# A nanobody interface on an HPr family phosphocarrier protein

A serine, held in a loop just ahead of a helix that begins with methionine and leucine, marked the site on this HPr family phosphocarrier protein from Eubacteriales. The binder was a 117-residue nanobody.

Target sequence: MIVKPITFPNHQPLNRTLAAQVVQTASRFDARVMIRRHQKVVNAKSMLGLLSLDADEQNEMFLVCDGADEEAASAAVLPFFEA

Starting nanobody: QVQLQESGGGLVEAGGSLRLSCLGSGLFSTLIEVGWFRQAPGKEREFVASIIMSSGRTNYADSVKGRFTISRDNAKNTVYLQMSSLKPEDTAVYYCAGITRSLGLVWGQGTQVTVSS

Predicted complex (target, then binder):
């Protein structure tokens, strides 16, 4: 399981175009690809899941990848969020 | 343009079951993902479940896995949320949402689900 701290690009919630790119990229991998903020976990392979994330700067956000290709999944998805 | 209308909400006892329906009108075939959110009083709206319209792939929040099932009937322009083993913490207004091929976001008006203990 890979866990990386992440932030929204430009400290703004994902717009729909960026969310679609994340979904397309994450969906290439067998690993679970999730974004966790506090108690909230969303599937990065779901547009509706990703768009449910707001710009809450009070809580740290994490990219979580878990599966056989978790390292490749993390490497591919992390750049969309990298601060 | 597409419009979503929820139905099937109501009062149910803990351990009970309820099925929500999300009826789409207009350009329903343009939806690429349809799902459900819920919002309890004093809480943020949270993702519940979604279905990818082309493949039928489903996604669930951890809190509902094994208890809720999302499904679609494309002939009826309808997405269902079958809820079972209901708990008081499932009490919320449930909203249907959809993403169009042009990445437009569409919301229904919401339906109240109340689970009594």
């Amino acid at each position: 399981m890979i866990v990386k701290p992440i932030t929204f690009p430009n400290h703004q919630p994902l717009n729909r175009t960026l969310a679609a790119q994340v979904v397309q990229t994450a969906s290439r991998f067998d690993a679970r690809v999730m974004i966790r903020r506090h108690q909230k976990v969303v599937n990065a392979k779901s547009m509706l899941g990703l768009l449910s994330l707001d710009a809450d700067e009070q809580n740290e956000m994490f990219l979580v990848c878990d599966g056989a290709d978790e390292e490749a999944a993390s490497a591919a998805v992390l750049p969309f969020f990298e601060a | 343009q597409v419009q979503l209308q929820e139905s099937g909400g109501g009062l149910v006892e803990a351990g009970g079951s309820l099925r929500l329906s999300c009826l789409g009108s207009g350009l329903f075939s343009t939806l690429i993902e349809v799902g459900w959110f819920r919002q309890a009083p004093g809480k943020e709206r949270e993702f519940v479940a979604s279905i990818i319209m082309s493949s039928g792939r489903t996604n669930y929040a951890d809190s509902v896995k094994g208890r809720f099932t999302i499904s679609r009937d494309n002939a009826k322009n309808t997405v269902y949320l079958q809820m079972s083993s209901l708990k008081p913490e499932d009490t919320a207004v449930y909203y249907c949402a959809g993403i169009t091929r042009s990445l437009g976001l569409v919301w229904g008006q919401g339906t109240q689900v109340t689970v009594s203990s």

All structures and all effects on binding were computed, and none was measured. Residues were numbered sequentially along each chain, without an antibody numbering scheme. Every replacement was made in the binder, and each trial was compared with the parent sequence, meaning the best design up to that point.

In the starting model, binder Glu33 and Ser50 hydrogen-bonded to target Ser46, while binder Phe37, Phe47 and Ile99 lay against target Leu48. CDR3 reached across to target Arg16 and Ala20.

## The rim and center of the site

Trial 1 made the replacement Asn59→Arg in CDR2, where the asparagine had hydrogen-bonded to target Asn43. Predicted affinity decreased sharply, and no reliable binding arrangement emerged. The added positive charge may have been unwelcome near target Lys45.

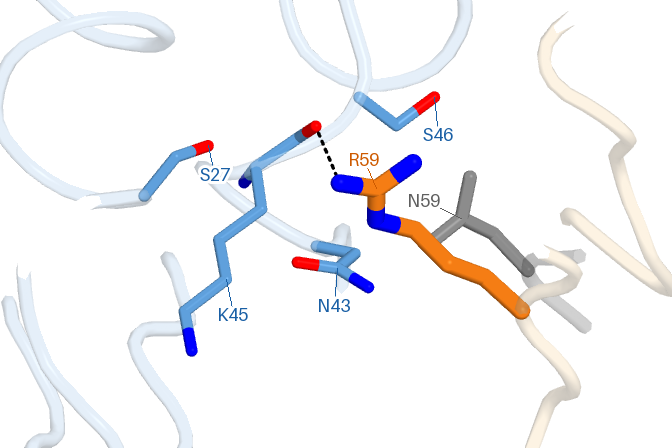
Asn59→Arg near target Asn43, Lys45 and Ser46, with the old side chain gray, the new one orange and target residues blue. In every panel, a dashed line is a polar contact in that particular model; the text counts only contacts that most of the models share.

Trial 2 tested Leu105→Arg in CDR3, at a leucine that only grazed target Arg16 and Leu48. Predicted affinity was essentially unchanged, and the parent sequence was retained. The arginine rested against Leu48, perhaps using its aliphatic stem as a substitute for leucine.

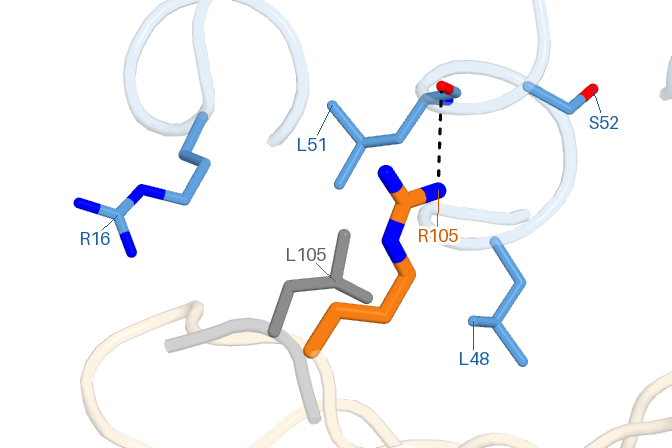
Leu105→Arg beside target Arg16 and Leu48.

Trial 3 combined Glu33→Arg/Leu103→Gly. Glu33, in CDR1, had hydrogen-bonded to target Ser46 and the Met47 backbone and pressed against Leu48. Leu103, in CDR3, had covered target Arg16 and Ala20, with a backbone hydrogen bond to Arg16. A large decrease in predicted affinity followed, with no dependable model of the complex. Either reversing the charge or removing the leucine side chain could have been responsible.

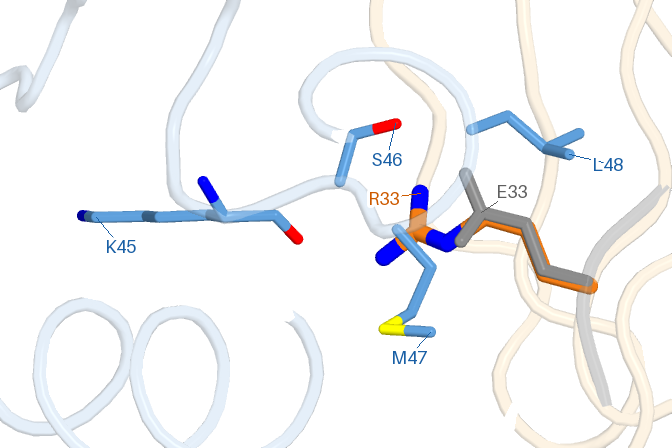
Glu33→Arg, overlaid on the parent complex, with target Ser46, Met47 and Leu48.

In trial 4, Gly35→Arg/Gly104→Ala replaced a CDR1 glycine that brushed target Leu48 and a CDR3 glycine that brushed target Arg16. Predicted affinity decreased steeply, and the binder could not be placed with confidence. Crowding of Leu48 by the arginine was plausible, although the pair left the cause open.

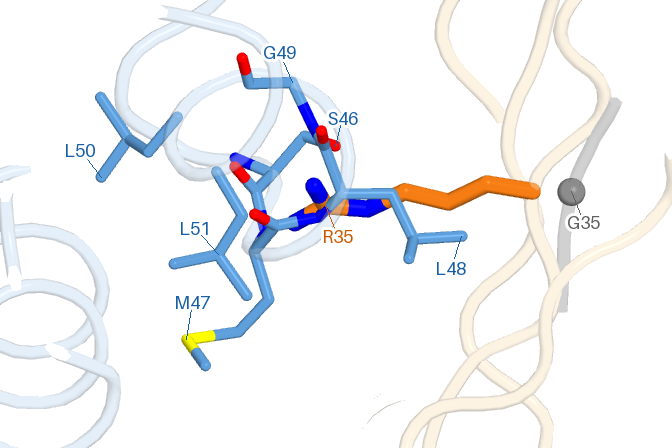
Gly35→Arg, overlaid on the parent complex, with target Met47, Leu48 and Gly49.

## CDR3 and the surfaces around target Arg16 and Leu48

Trial 5 introduced Leu103→Met/Gly104→Ser, changing the leucine on target Arg16 and Ala20 and the glycine at the fringe of Arg16. Predicted affinity decreased. Methionine touched Arg16 and Met47 but lacked the Ala20 contact and the backbone hydrogen bond, while serine remained peripheral. Binder Asn59 also lost its bond to target Asn43, suggesting that the disturbance spread beyond the loop.

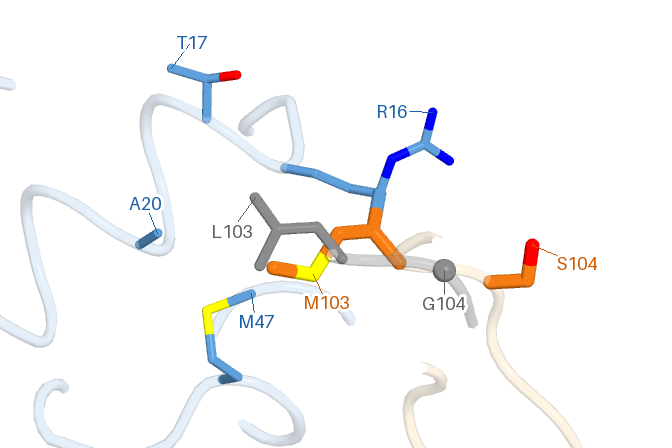
Leu103→Met/Gly104→Ser with target Arg16, Ala20 and Met47.

Trial 6 paired Gly35→Ile/Leu105→Asn at positions that had both lightly touched target Leu48, with Leu105 also skimming Arg16. The decrease in predicted affinity was large, and no credible complex formed in the model. Branched bulk at position 35 or a short polar group at 105 may have suited Leu48 poorly.

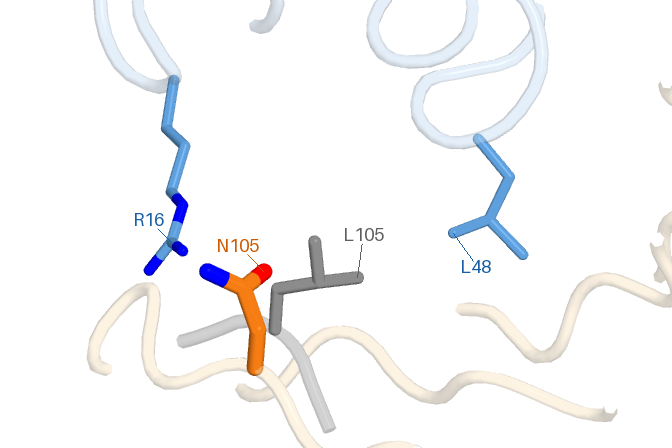
Leu105→Asn, overlaid on the parent complex, with target Arg16 and Leu48.

Trial 7 applied Gly35→Lys alone to the glycine bordering target Leu48. Predicted affinity decreased greatly, again without a trustworthy binding arrangement. The glycine's faint contact had probably understated its role, since the absence of a side chain could leave room for Leu48.

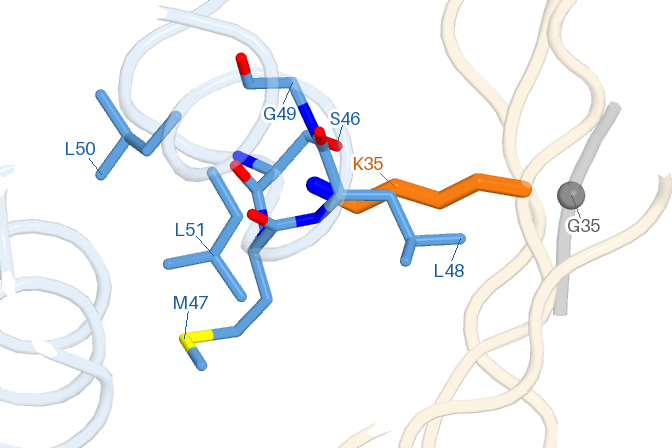
Gly35→Lys, overlaid on the parent complex, with target Met47, Leu48 and Gly49.

Trial 8, Leu103→Phe/Gly104→Ile, enlarged both CDR3 residues facing target Arg16, the first of which also covered Ala20. Predicted affinity decreased. Phenylalanine preserved the leucine's interactions and added target Met47, and isoleucine hardly reached Arg16, so the contacts did not account for the loss.

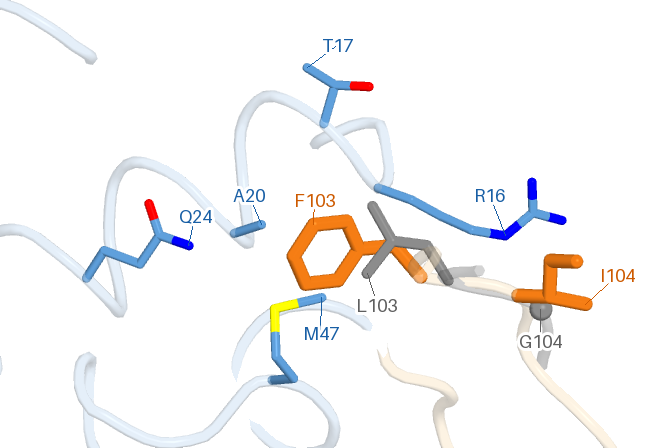
Leu103→Phe/Gly104→Ile with target Arg16, Ala20 and Met47.

## Target Ser46 and the adjoining helices

In trial 9, Ser50→Asn altered the CDR2 serine that hydrogen-bonded to target Ser46. The result was a decrease in predicted affinity. Asparagine only skimmed target Lys45 and Ser46, and the binder shifted: its Phe47 met target Asn43, while its Leu103 left target Ala20. The space apparently suited a smaller side chain.

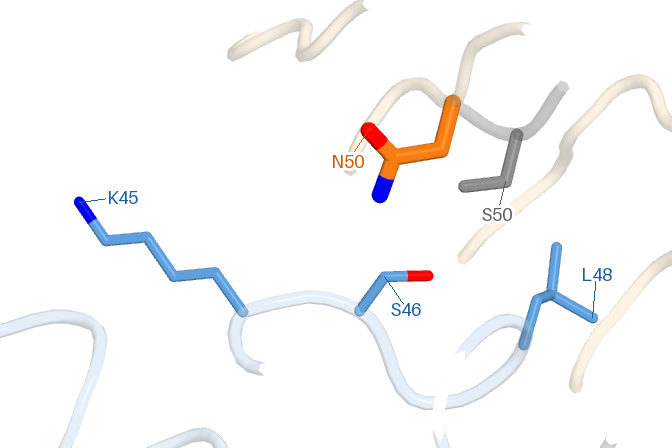
Ser50→Asn with target Lys45, Ser46 and Leu48.

Trial 10 tested Glu33→Leu/Ile99→Met. The glutamate had bonded to target Ser46 and the Met47 backbone, and the CDR3 isoleucine had lain against Met47 and Leu48. Predicted affinity decreased drastically, leaving no reliable model of binding. Leucine could not accept hydrogen bonds through its side chain as glutamate had, although the methionine may also have contributed.

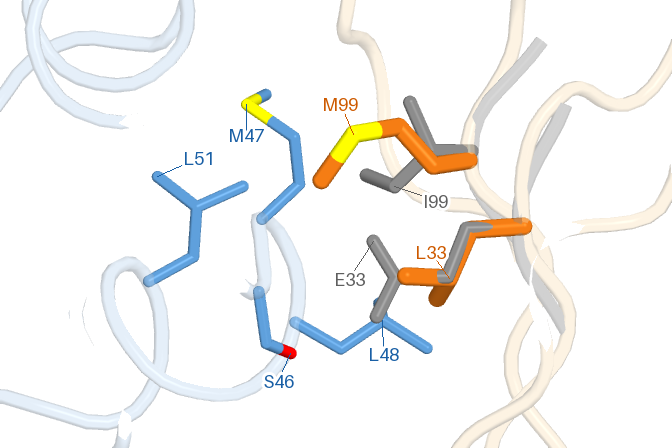
Glu33→Leu/Ile99→Met, overlaid on the parent complex, with target Ser46, Met47 and Leu48.

Trial 11 made Thr30→Ser/Gly104→Asn. Thr30, in CDR1, had no persistent contact with the target, and Gly104 had grazed target Arg16. Predicted affinity increased, and this variant became the parent sequence. Ser30 stayed clear of the target and Asn104 remained marginal, so direct contacts offered no explanation. A change in loop conformation was possible, but neither replacement could be credited separately.

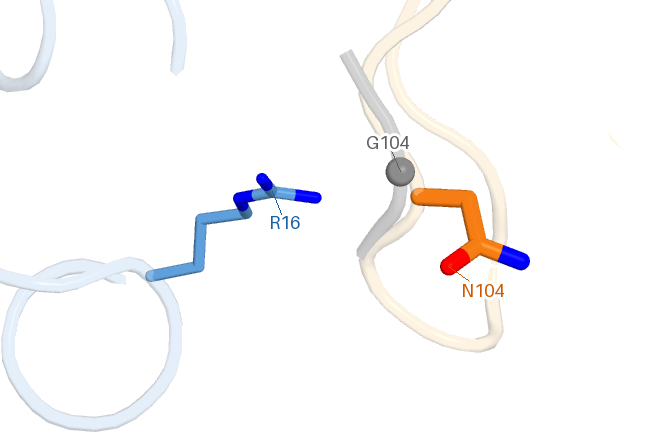
Gly104→Asn beside target Arg16.

Trial 12 examined Leu103→Phe alone in the new parent sequence, where the leucine still covered target Arg16 and Ala20. Predicted affinity decreased. As in trial 8, the ring kept the existing interactions and also reached target Met47. Touching more of the target was therefore insufficient, perhaps because leucine's shape fitted better.

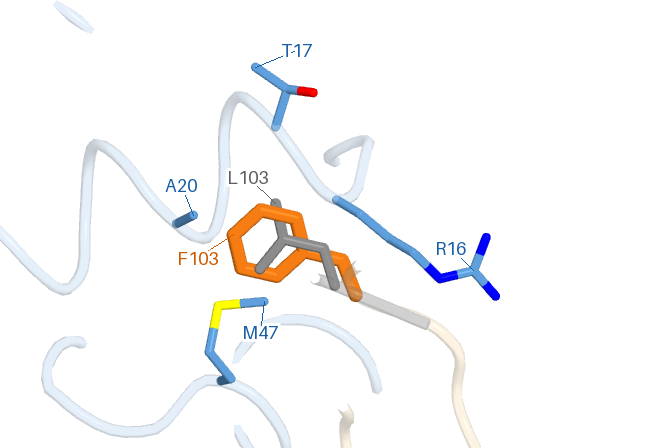
Leu103→Phe with target Arg16, Ala20 and Met47.

Trial 13, Leu103→Ile/Leu105→Val, changed the leucine on target Arg16 and Ala20 together with the one lightly touching Arg16 and Leu48. Predicted affinity showed a large decrease. Isoleucine kept the backbone bond but exchanged Ala20 for Met47, valine just reached target Leu51, and binder Phe47 came away from target Leu48. Branching close to the backbone may have reshaped CDR3.

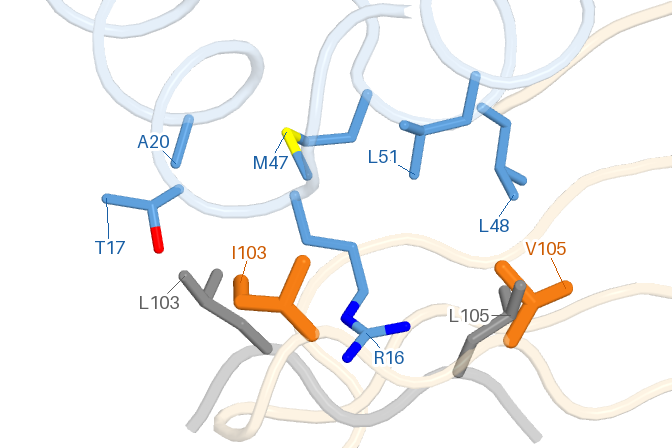
Leu103→Ile/Leu105→Val with target Arg16, Met47, Leu48 and Leu51.

In trial 14, Gly35→Phe/Leu103→Val replaced the glycine next to target Leu48 and the leucine over Arg16 and Ala20. Predicted affinity decreased severely, and the binder found no well-defined position. This matched the other variants with a large residue at position 35, although shortening Leu103 could have added to the loss.

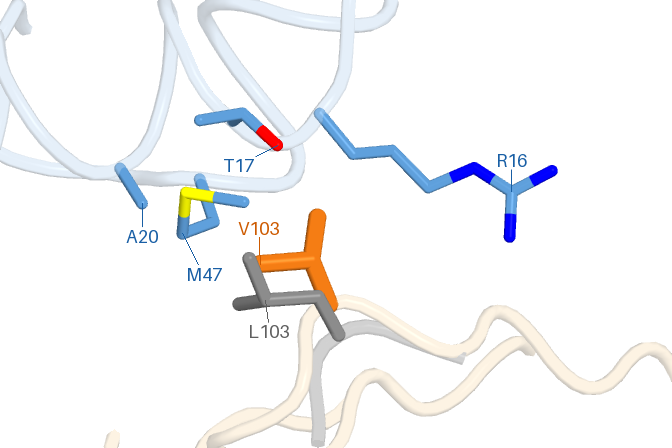
Leu103→Val, overlaid on the parent complex, with target Arg16, Ala20 and Met47.

Trial 15 introduced Val34→Pro/Leu103→Pro. Val34, in CDR1, had made slight contact with target Leu48, and Leu103 had supplied the backbone bond to target Arg16 and the packing on Ala20. Predicted affinity decreased. Pro34 still grazed Leu48, while Pro103 retained only packing on Arg16. The binder moved, taking its Phe47 off target Leu48 and Gly49. New contacts, including a salt bridge from binder Asp62 to target Arg32, evidently did not compensate for what may have been distorted loops.

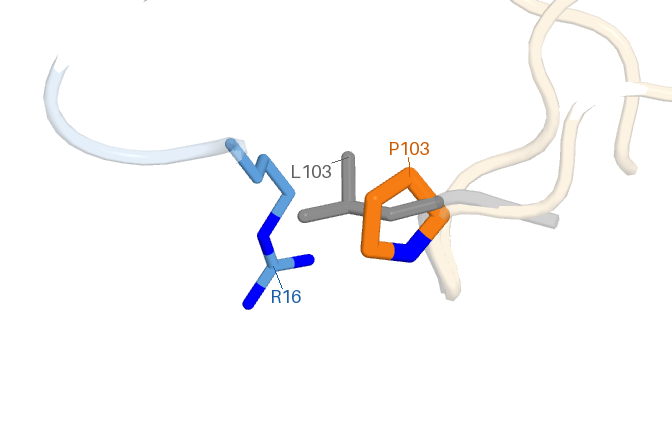
Leu103→Pro beside target Arg16, with the earlier binder overlaid on the new complex.

## CDR2 and the hydrophobic center

Trial 16 tested Ser50→Arg, at a serine that in this parent sequence lay against target Leu48. A decrease in predicted affinity resulted. Arginine made only glancing contacts with target Asn43, Lys45, Ser46 and Leu48, and the binder shifted. Its Asn104 gained a hydrogen bond to target Arg16, but its Glu33 lost packing on Met47 and its Phe47 on Leu48. As with asparagine, extra bulk probably displaced the central contacts.

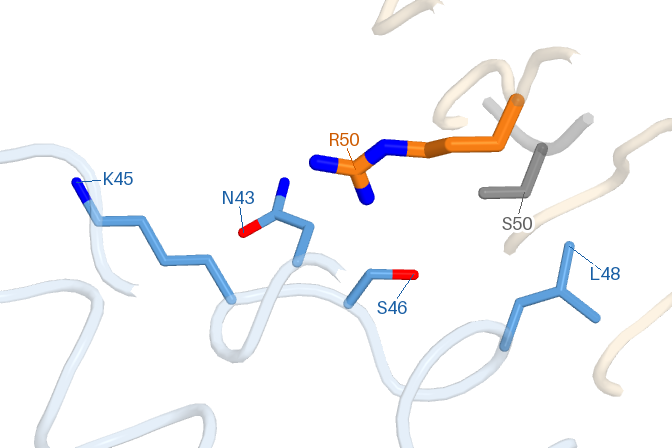
Ser50→Arg with target Asn43, Lys45, Ser46 and Leu48.

Trial 17 made Gly35→Arg alone, at the glycine that brushed target Leu48. Predicted affinity decreased sharply, with no convincing complex. The arginine was thus sufficient without the second replacement of trial 4. Because charged and hydrophobic residues had fared alike here, size was the likeliest common cause.

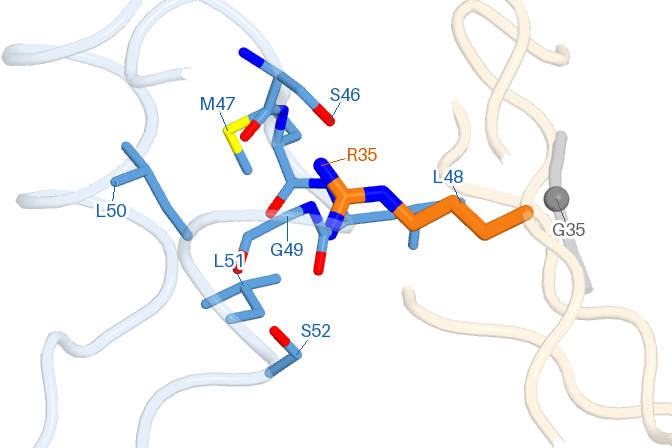
Gly35→Arg, overlaid on the parent complex, with target Met47, Leu48 and Ser52.

Trial 18, Ile99→Leu, exchanged the residue resting on target Met47 for its isomer. Predicted affinity decreased by a large margin. Leucine still touched Met47, but binder Glu33 no longer packed against that methionine. Isoleucine's branching may have helped seat the neighboring residues, though so small a contact change explained the size of the effect only partly.

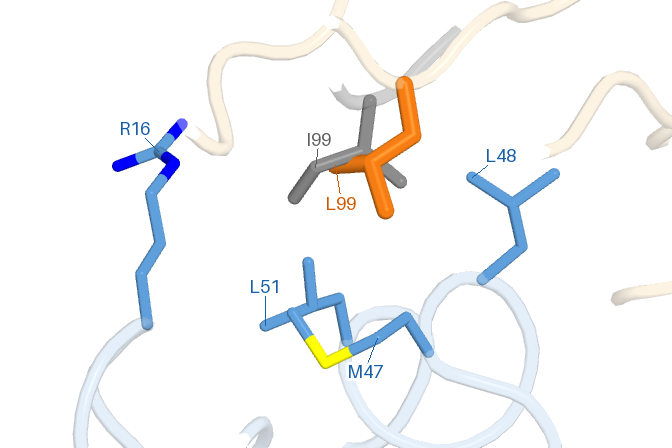
Ile99→Leu with target Arg16, Met47 and Leu48.

Trial 19 made Asn59→Tyr, replacing the hydrogen-bond partner of target Asn43. Predicted affinity increased, and the replacement was kept. Tyrosine gave up the hydrogen bond and lay across target Asn43, Lys45 and Ser46. A broad, neutral ring probably suited this surface better than either the small asparagine or the positively charged arginine of trial 1.

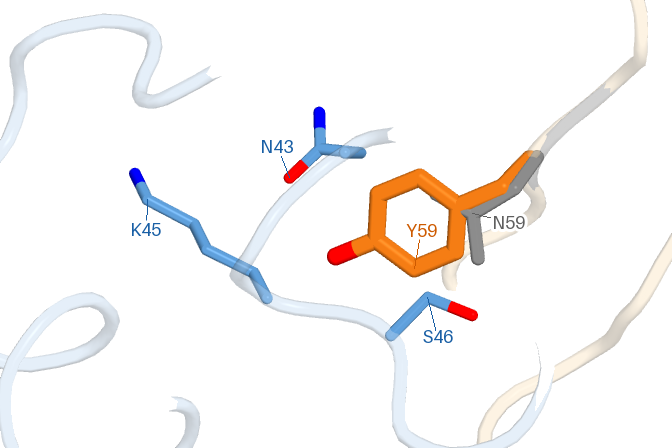
Asn59→Tyr with target Asn43, Lys45 and Ser46.

## The complete interface

The best design carried Thr30→Ser/Asn59→Tyr/Gly104→Asn. Its predicted affinity exceeded that of the starting nanobody, and its interface was modelled with moderate confidence.

Final nanobody: QVQLQESGGGLVEAGGSLRLSCLGSGLFSSLIEVGWFRQAPGKEREFVASIIMSSGRTYYADSVKGRFTISRDNAKNTVYLQMSSLKPEDTAVYYCAGITRSLNLVWGQGTQVTVSS

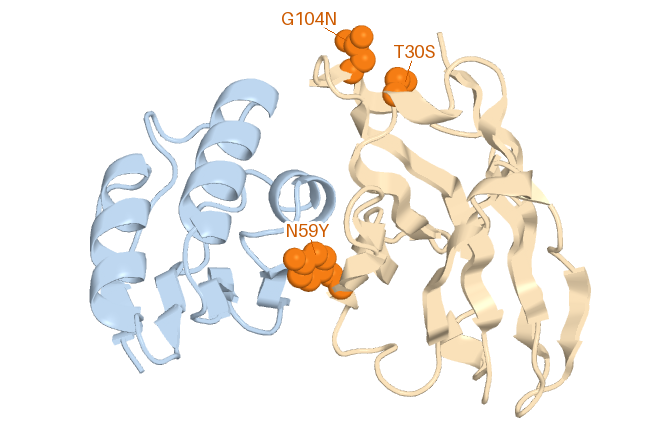
The final complex, with the target pale blue, the binder pale orange and the side chains that differ from the start as orange spheres.

The predictions favored a close fit around target Ser46, Met47 and Leu48. Binder Glu33 hydrogen-bonded to Ser46 and the backbone of Met47 and Leu48, a setting suited to a carboxylate at the start of a helix, although Glu33 was never replaced alone. Position 50 favored a small serine, whose hydroxyl also bonded to Ser46. Glycine at 35 appeared to leave room for Leu48, which was flanked by the binder's untested framework residues Phe37 and Phe47.

In CDR3, the models preferred isoleucine at 99 against target Met47 and leucine at 103 over target Arg16 and Ala20, while position 105 tolerated arginine. At the rim, they favored a neutral aromatic residue at 59 across target Asn43 and Lys45. Ser30 and Asn104 were supported only as a pair. The changes to avoid, on these predictions, were bulk at 35 or 50, positive charge at 59, and even conservative changes of hydrophobic shape at 99 or 103.